Mutating a minibinder against a bacterial ABM domain-containing protein

A phenylalanine on one strand of this bacterial ABM domain-containing protein is the landmark of the site, where the first and third helices of an 88-residue minibinder converge.

Target sequence: MKYVITAVLSFCSFSAAVGAQEIGEAAQSGQLMVVYHWPCEDLEAGLTLLDEMNTYEGGASPIPYSAISAVHDDGALASIDVHSSQQAFEKAAAWQDADAEWQRIFAAMVDACGSADDLSFKSLRIR

Starting binder sequence: GEDERRRAERKRAVPLDLFERTLRLVERNDVEENDEVRAILAEEAREFNLDKIDDLDDEELSRAIEGFIFRIARIFIIIKLRIQSNNQ

Predicted starting complex, target first:
């Protein structure tokens, strides 16, 4: 019994290598994926702010969703958001619109990236 | 005074600017432009103007406008998904 507990703890210390082995499930049937495209003037600053936004919303949003920062092959800033449903997306969007910290980070992203006029998206319903 | 004139000019100009910018956003995001979409956009722009303009300085207004534009983009996502659902 004691040595089994010790082995589990040792395995947890080794878990970084095991965790690095896997491409997790990208999405599940019925989910909504939204991919944002933003030609961002200061891409490094934009990505830093997007990472801050993603960390904040992961802890603060009352409706869970996934958001991952990325860079498009044309160099634009990307966010890849996955919501459990269209209704969940609508609730998350309403929360973002009302949340002062989310809005502060978004305004900082506009300062780094440029006008939201240049922001575009593609939405995907996962089969 | 000058501040009152500036506020009056904003109340006239901002809704037209928002409507024009959101129509360009319609084209950029391949949203079907029809009477329903135009009505939604006009109503969102009108509510924005009525509720926000008098109390904001220029920098605050600029930030609010950018937030509004992003909100419209998400409304377009909802519109496109609704059309997809109806075709199912």
């Amino acid at each position: 019994m004691k040595y089994v507990i010790t082995a589990v703890l040792s395995f947890c210390s080794f878990s970084a290598a095991v965790g690095a082995q896997e491409i997790g499930e990208a999405a599940q049937s019925g989910q909504l994926m939204v991919v944002y495209h933003w030609p961002c003037e200061d891409l490094e600053a934009g990505l830093t702010l997007l990472d801050e936004m993603n960390t904040y919303e992961g802890g603060a949003s009352p409706i869970p969703y996934s958001a991952i920062s990325a860079v498009h092959d044309d160099g634009a800033l990307a966010s890849i958001d996955v919501h459990s449903s269209q209704q969940a997306f609508e609730k998350a969007a309403a929360w973002q619109d009302a949340d002062a910290e989310w809005q502060r980070i978004f305004a900082a992203m506009v300062d780094a990236c440029g006008s939201a006029d240049d922001l575009s998206f593609k939405s995907l319903r996962i089969r | 005074g000058e501040d009152e004139r500036r506020r009056a000019e904003r109340k006239r100009a901002v809704p037209l600017d928002l409507f024009e910018r959101t129509l360009r956003l319609v084209e950029r995001n391949d949203v079907e432009e029809n009477d329903e979409v135009r009505a939604i956009l006009a109503e969102e722009a009108r509510e924005f103007n009525l509720d926000k303009i008098d109390d904001l300085d220029d920098e605050e207004l600029s930030r609010a406008i950018e937030g509004f534009i992003f909100r419209i983009a998400r409304i377009f996502i909802i519109i496109k998904l609704r059309i997809q659902s109806n075709n199912q």

That residue, target Phe121, belongs to a largely nonpolar surface that includes Tyr36, Phe89, Trp102 and Phe106, with the acidic Asp97, Asp111, Asp117 and Asp118 nearby. Binder helix 3 lies along this surface, while helix 1 meets the target from Ser115 to Phe121. Every structure and effect here is predicted by computer, with nothing measured in a lab. Each candidate mutates the reference, meaning the best binder so far, and is compared with it.

1. Problem: What does p.Leu25Phe + p.Arg71Glu + p.Ser85His do to the starting binder? Solution: It brings a large predicted loss and is set aside. In the reference, binder Leu25 on helix 1 grazes target Ala116, Asp117 and Leu119. On helix 3, Arg71 rests against target Asp97 and Ser85 brushes target Arg125. The candidate cannot be placed reliably, so its contacts are unknown. Repulsion between the new glutamate and Asp97 is plausible, but no mutation is tested alone.

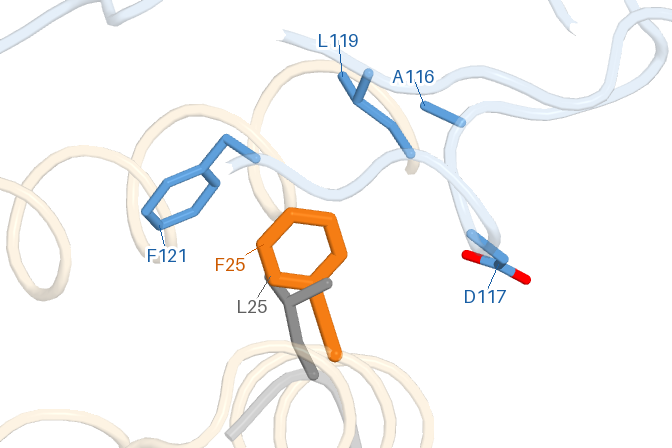
The p.Leu25Phe site, with the old side chain gray, the new one orange, and target Ala116, Asp117, Leu119 and Phe121 blue. The close-ups each come from a single predicted structure, whose polar contacts are dashed; the description keeps to bonds found in a majority of the models.

2. Problem: How does p.Arg74Trp, on helix 3, fare? Solution: It ranks far worse, and the reference stands. Binder Arg74 lies against target Phe89 and Ala93, hydrogen-bonds to Gln96 and the Ala93 backbone, and forms a salt bridge with Asp97. Tryptophan yields no trustworthy pose, probably because a rigid, uncharged ring cannot replace a flexible chain with a positive tip.

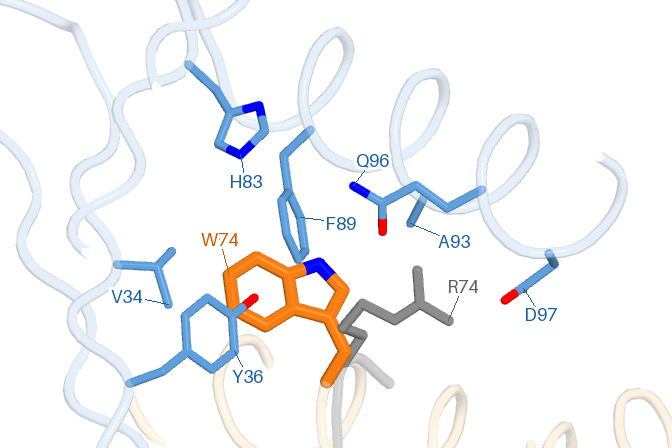
The p.Arg74Trp variant laid onto the earlier pose, near target Tyr36, Phe89, Ala93, Gln96 and Asp97.

3. Problem: What follows from p.Glu66Met + p.Ile69Phe + p.Arg74Lys + p.Phe76Trp, all on helix 3? Solution: Predicted affinity decreases sharply, and the set is dropped. Binder Glu66 originally hydrogen-bonds to target Ser115 and the Ala116 backbone, while Ile69, Arg74 and Phe76 meet target Ala116, Asp97 and Phe121, respectively. Methionine could not keep the glutamate's hydrogen bonds, but the new pose is too uncertain to establish a cause.

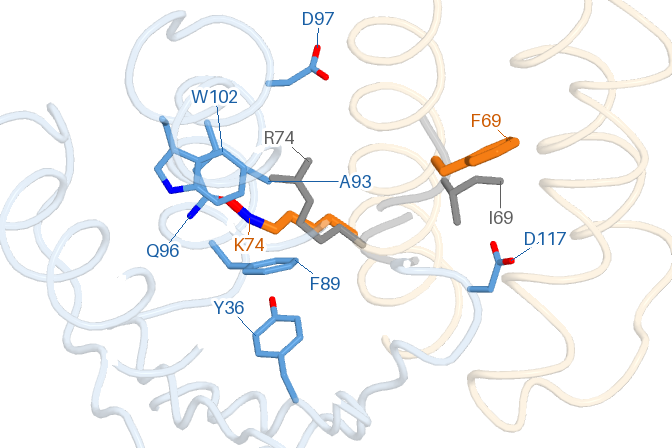
A view of p.Arg74Lys and p.Ile69Phe with target Phe89, Ala93, Gln96, Asp97 and Asp117.

4. Problem: What does p.Arg74Lys do alone? Solution: It is predicted to be beneficial and enters the reference. Lysine keeps arginine's packing, hydrogen bonds and salt bridge with target Asp97. Elsewhere, binder Leu25 settles against target Asp117, while binder Glu66 loses its packing with target Ser115. A slimmer positive side chain may fit more easily, though the unchanged partners at position 74 do not explain the gain.

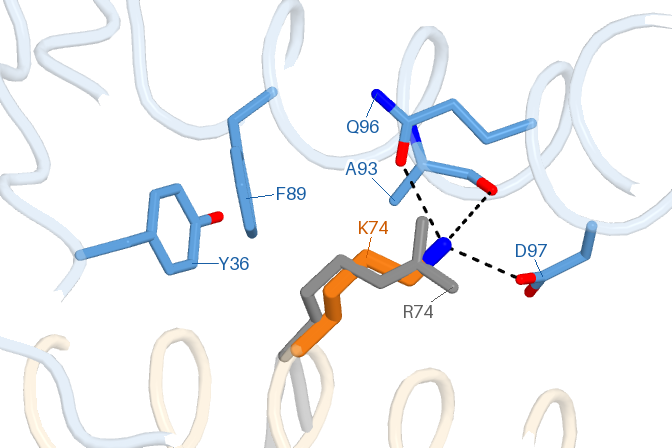
The p.Arg74Lys site among target Tyr36, Phe89, Ala93, Gln96 and Asp97.

5. Problem: Where does p.Glu66Gln + p.Ile69Tyr + p.Ile77Val rank? Solution: It ranks far worse and is not kept. In the reference, binder Glu66 and Ile69 both meet target Ala116, and Ile77, further along helix 3, nestles among target Val34, Tyr36, Phe89 and Phe121. No dependable pose emerges. Valine may underfill that hydrophobic patch, but the lost charge at 66 or the ring at 69 could also matter.

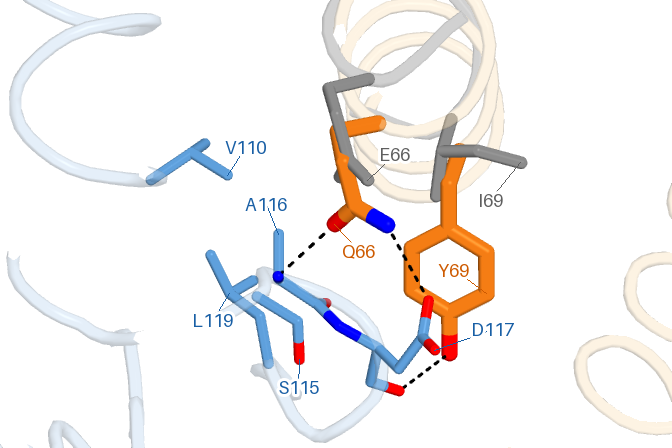
A view of p.Glu66Gln and p.Ile69Tyr with target Val110, Ser115, Ala116 and Asp117.

6. Problem: What is expected of p.Arg21Gln + p.Ala73Asn + p.Arg82Asn + p.Gln88Ala? Solution: The set is expected to hurt badly and is discarded. Binder Arg21 on helix 1 has a salt bridge with target Asp117 that glutamine cannot form. Binder Ala73 and Arg82 only skim target Phe121 and Arg125, respectively, and the terminal Gln88 has no lasting partner. Placing polar asparagine beside Phe121 may be costly, but the candidate's placement is unresolved.

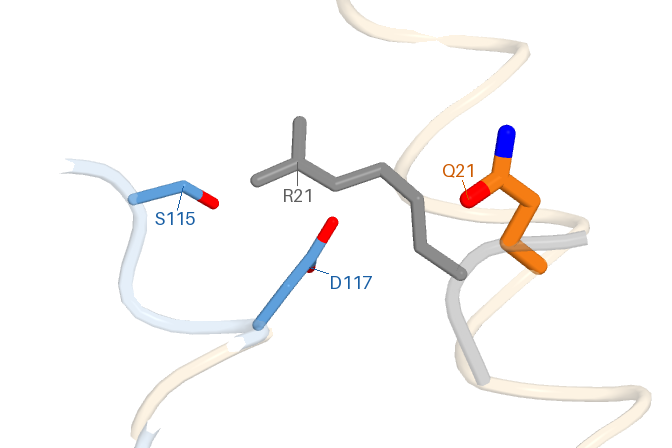
The p.Arg21Gln variant laid onto the earlier pose, beside target Ser115 and Asp117.

7. Problem: How does p.Asn49Asp + p.Glu66Asp + p.Lys74Arg + p.Ile78Ala compare? Solution: A large predicted loss leaves the reference unchanged. Binder position 49 on helix 2 stays clear of the target, Asp66 still bonds to the target Ala116 backbone, and Arg74 keeps lysine's partners. Ala78 gains a backbone hydrogen bond to target Gln86 but gives up isoleucine's contact with target Phe89. That lost packing may add to the cost of undoing candidate 4.

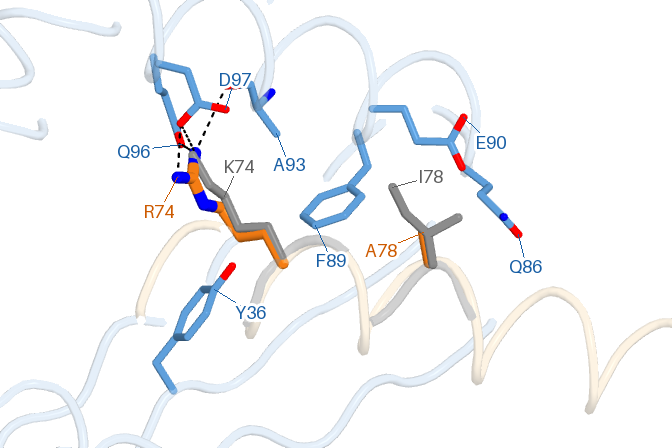
A view of p.Lys74Arg and p.Ile78Ala with target Gln86, Phe89, Glu90, Ala93 and Asp97.

8. Problem: What is the effect of p.Ile53Leu + p.Glu66Asp + p.Ile69Phe? Solution: It is predicted to be strongly deleterious and is rejected. Binder loop position 53 has no steady partner either way. Asp66 hydrogen-bonds to target Ser115 and Ala116, while Phe69 leans on target Asp117 instead of Ala116, and binder Arg21 loses its packing against Asp117. The ring may compete with that arginine, although this hardly explains the size of the loss.

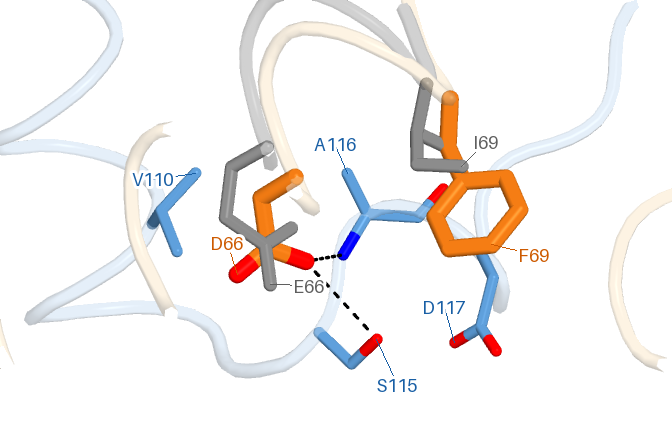
The p.Glu66Asp and p.Ile69Phe sites beside target Val110, Ser115, Ala116 and Asp117.

9. Problem: What happens with p.Arg24Phe + p.Ile69Phe + p.Ser85Asn? Solution: Predicted affinity decreases, so the reference stays. On helix 1, Phe24 forfeits arginine's salt bridge with target Asp117. Binder Phe69 again moves onto Asp117 as Arg21 loses its packing there. Binder Asn85 gains a hydrogen bond to target Arg125, but the backbone of binder Leu81 loses its own. Surrounding an acid with rings in place of positive charge may be a poor trade.

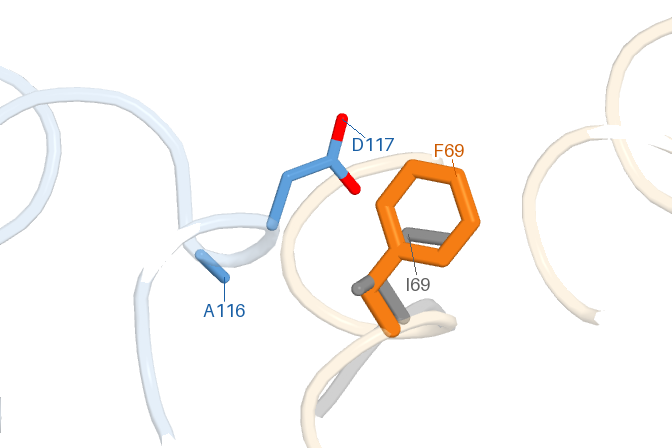
The p.Ile69Phe site beside target Ala116 and Asp117.

10. Problem: How does p.Glu66Leu + p.Lys80His + p.Leu81Asn, on helix 3, rank? Solution: It ranks far worse and goes no further. In the reference, binder Glu66 bonds to the target Ala116 backbone, Lys80 lies against target Phe121, and Leu81 touches target Leu32, Gln86 and Arg125. The candidate has no credible pose. Making a polar contact greasy and a greasy contact polar could each contribute.

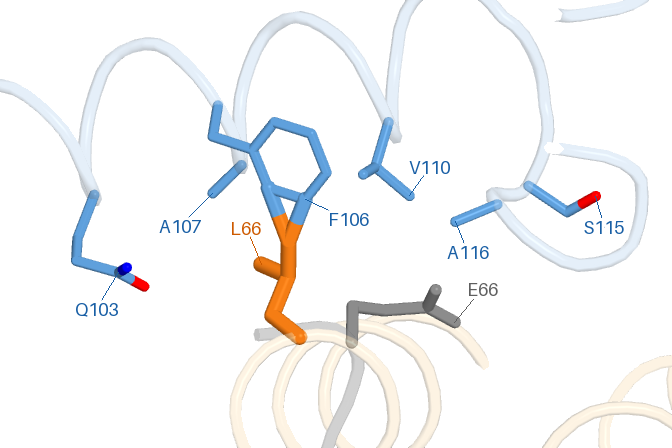
The p.Glu66Leu site with target Phe106, Ala107, Val110, Ser115 and Ala116.

11. Problem: What comes of p.Leu25Ile + p.Arg71Asn + p.Ile77Leu + p.Gln88Glu? Solution: The combination is expected to hurt greatly and is dropped. Binder Ile25 loses contact with target Asp117, Asn71 stays against target Asp97, and Glu88 remains free. Leu77 keeps target Val34, Phe89 and Phe121 but misses Tyr36. Binder Arg82 gains a salt bridge with target Glu90, yet Arg28 loses its bridge to target Asp118 and Lys74 its bond to target Ala93. Small changes of shape may thus unsettle distant contacts.

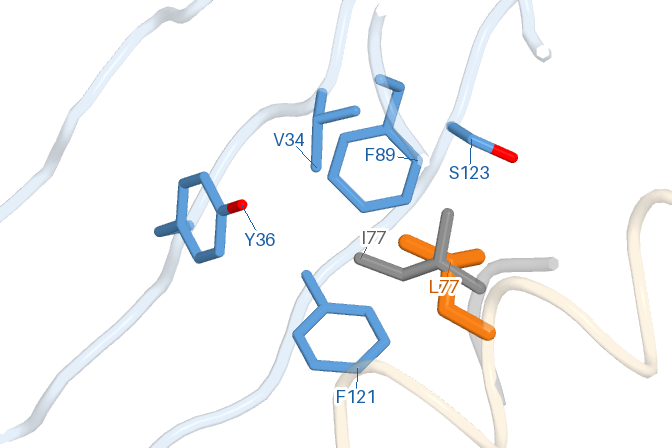
The p.Ile77Leu site among target Val34, Tyr36, Phe89 and Phe121.

12. Problem: What does p.Ile69His do by itself? Solution: Predicted affinity decreases steeply, and isoleucine stays. Binder Ile69 sits against target Ala116, whereas histidine merely brushes Asp117. Binder Glu66 gains contact with target Ser115, but Lys74 loses its bond to the target Ala93 backbone. The polar ring probably fails to supply the packing that isoleucine provides.

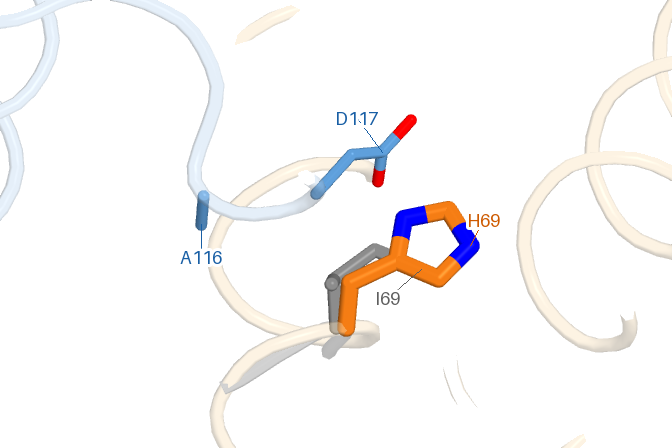
The p.Ile69His site beside target Ala116 and Asp117.

13. Problem: What is predicted for p.Phe70Tyr + p.Arg71Trp + p.Ile77Thr, on helix 3? Solution: The result is a large predicted loss, and nothing is kept. Binder Tyr70 retains target Tyr36, Trp102, Phe106 and Leu119, adding Phe121 and a hydrogen bond to Gln96. Trp71 spreads from target Asp97 onto Ala93 and Ala94. However, Thr77 holds only target Phe89, and binder Asn29 loses its bond to the target Phe121 backbone. The added contacts apparently cannot offset a looser hold on the target's strands.

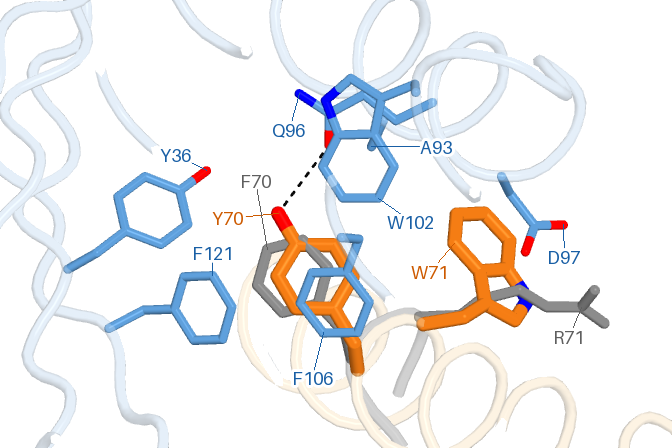
A view of p.Phe70Tyr and p.Arg71Trp with target Tyr36, Gln96, Asp97, Trp102 and Phe106.

14. Problem: How does p.Arg24Lys + p.Arg63His + p.Gly67Ala + p.Arg82Asn fare? Solution: It ranks better, and all these mutations join the reference. On helix 3, His63 keeps arginine's contact with target Ala107 and adds a hydrogen bond to Asp111. Asn82 trades a glancing touch on target Arg125 for a hydrogen bond to Gln86. Ala67, like glycine, only grazes target Gln103 and Phe106, but may steady the helix. Together these may outweigh position 24's lost salt bridge with target Asp117 and the approach of binder Glu59 to the like-charged target Asp111.

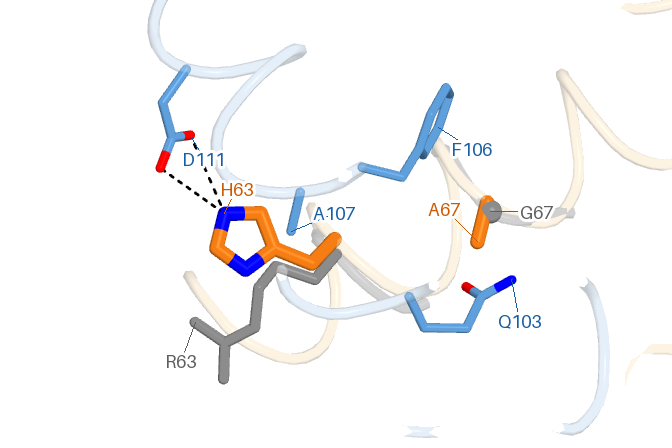
A view of p.Arg63His and p.Gly67Ala with target Gln103, Phe106, Ala107 and Asp111.

15. Problem: What follows from p.Leu16Glu + p.Arg28Gln + p.Phe76Leu? Solution: Predicted affinity increases, and the set is carried forward. On helix 1, Gln28 gives up arginine's packing and its salt bridge with target Asp118, but keeps a hydrogen bond to the Asp117 backbone and reaches that of Leu119. Binder Leu76 still touches target Phe121, and position 16 stays off the interface. Binder Arg71 gains a salt bridge with target Asp97, while Arg21 loses its bond to target Ser115 and its packing against Asp117. An amide may suit this exposed backbone, though its contribution is not isolated.

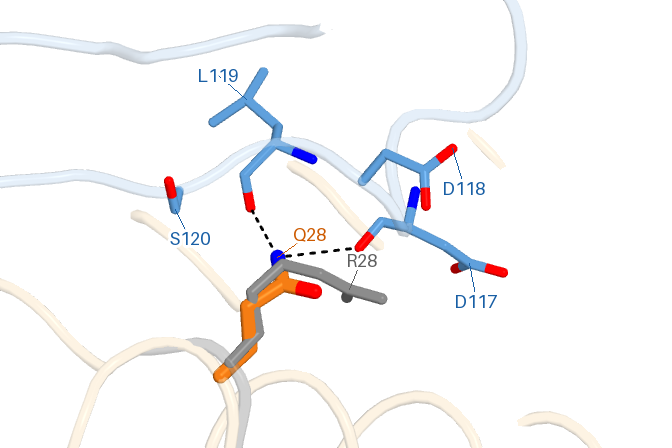
The p.Arg28Gln site beside target Asp117, Asp118, Leu119 and Ser120.

16. Problem: What is the effect of p.Arg21Gly + p.Gln28Lys + p.Glu66Ser + p.Ile69Phe? Solution: It is predicted to be roughly neutral, and the reference is retained. Binder Gly21 loses the salt bridge with target Asp117, while Lys28 swaps backbone hydrogen bonds for a bridge to target Asp118. Ser66 preserves the bonds to target Ser115 and Ala116, and Phe69 shifts from target Ala116 to Asp117. Binder His63 and Ala67 gain packing as Arg71 loses its bridge. These trades may cancel, and removing Arg21 may leave room for the ring.

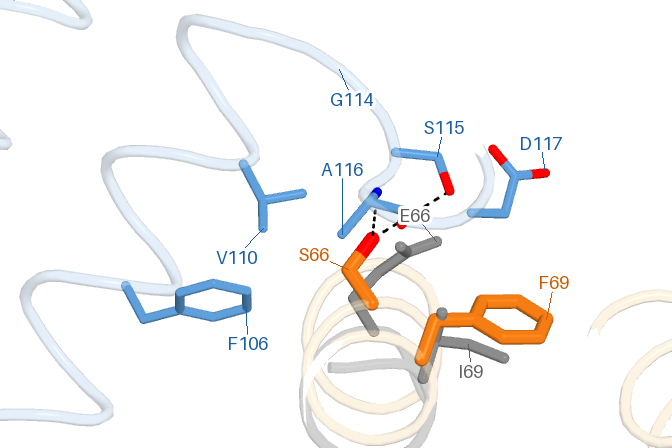
A view of p.Glu66Ser and p.Ile69Phe with target Val110, Ser115, Ala116 and Asp117.

The best design is candidate 15, which ranks far better than the start and has a confidently predicted interface. It carries p.Leu16Glu + p.Arg24Lys + p.Arg28Gln + p.Arg63His + p.Gly67Ala + p.Arg74Lys + p.Phe76Leu + p.Arg82Asn.

Final binder sequence: GEDERRRAERKRAVPEDLFERTLKLVEQNDVEENDEVRAILAEEAREFNLDKIDDLDDEELSHAIEAFIFRIAKILIIIKLNIQSNNQ

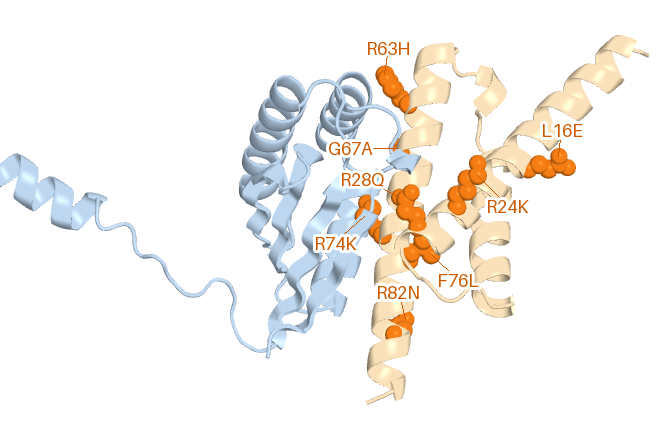
The whole final complex, with the target pale blue, the binder pale orange, and side chains that differ from the start as orange spheres.

The predictions favor a hydrophobic face on binder helix 3: Phe70 against target Tyr36, Trp102 and Phe106, Ile77 among target Tyr36, Phe89 and Phe121, and aliphatic side chains at 69, 76, 78 and 81. Beside that face they favor positive charge toward target Asp97, from Arg71 and from position 74, where lysine is the only individually demonstrated predicted gain.

Around the rim, the favored binder residues are hydrogen-bonding ones: Gln28 and Asn29 for the target backbone from Asp117 to Phe121, His63 for target Asp111, Glu66 for target Ser115 and Ala116, and Asn82 for target Gln86. The clearest things to avoid are tryptophan at 74 and histidine at 69. Replacing Ile77, shrinking Ile78 or making Leu81 polar also accompanies large predicted losses, though only alongside other mutations. Changes at 66 and 69 call for caution, since only the candidate combining Ser66 and Phe69 with Gly21 and Lys28 holds its rank.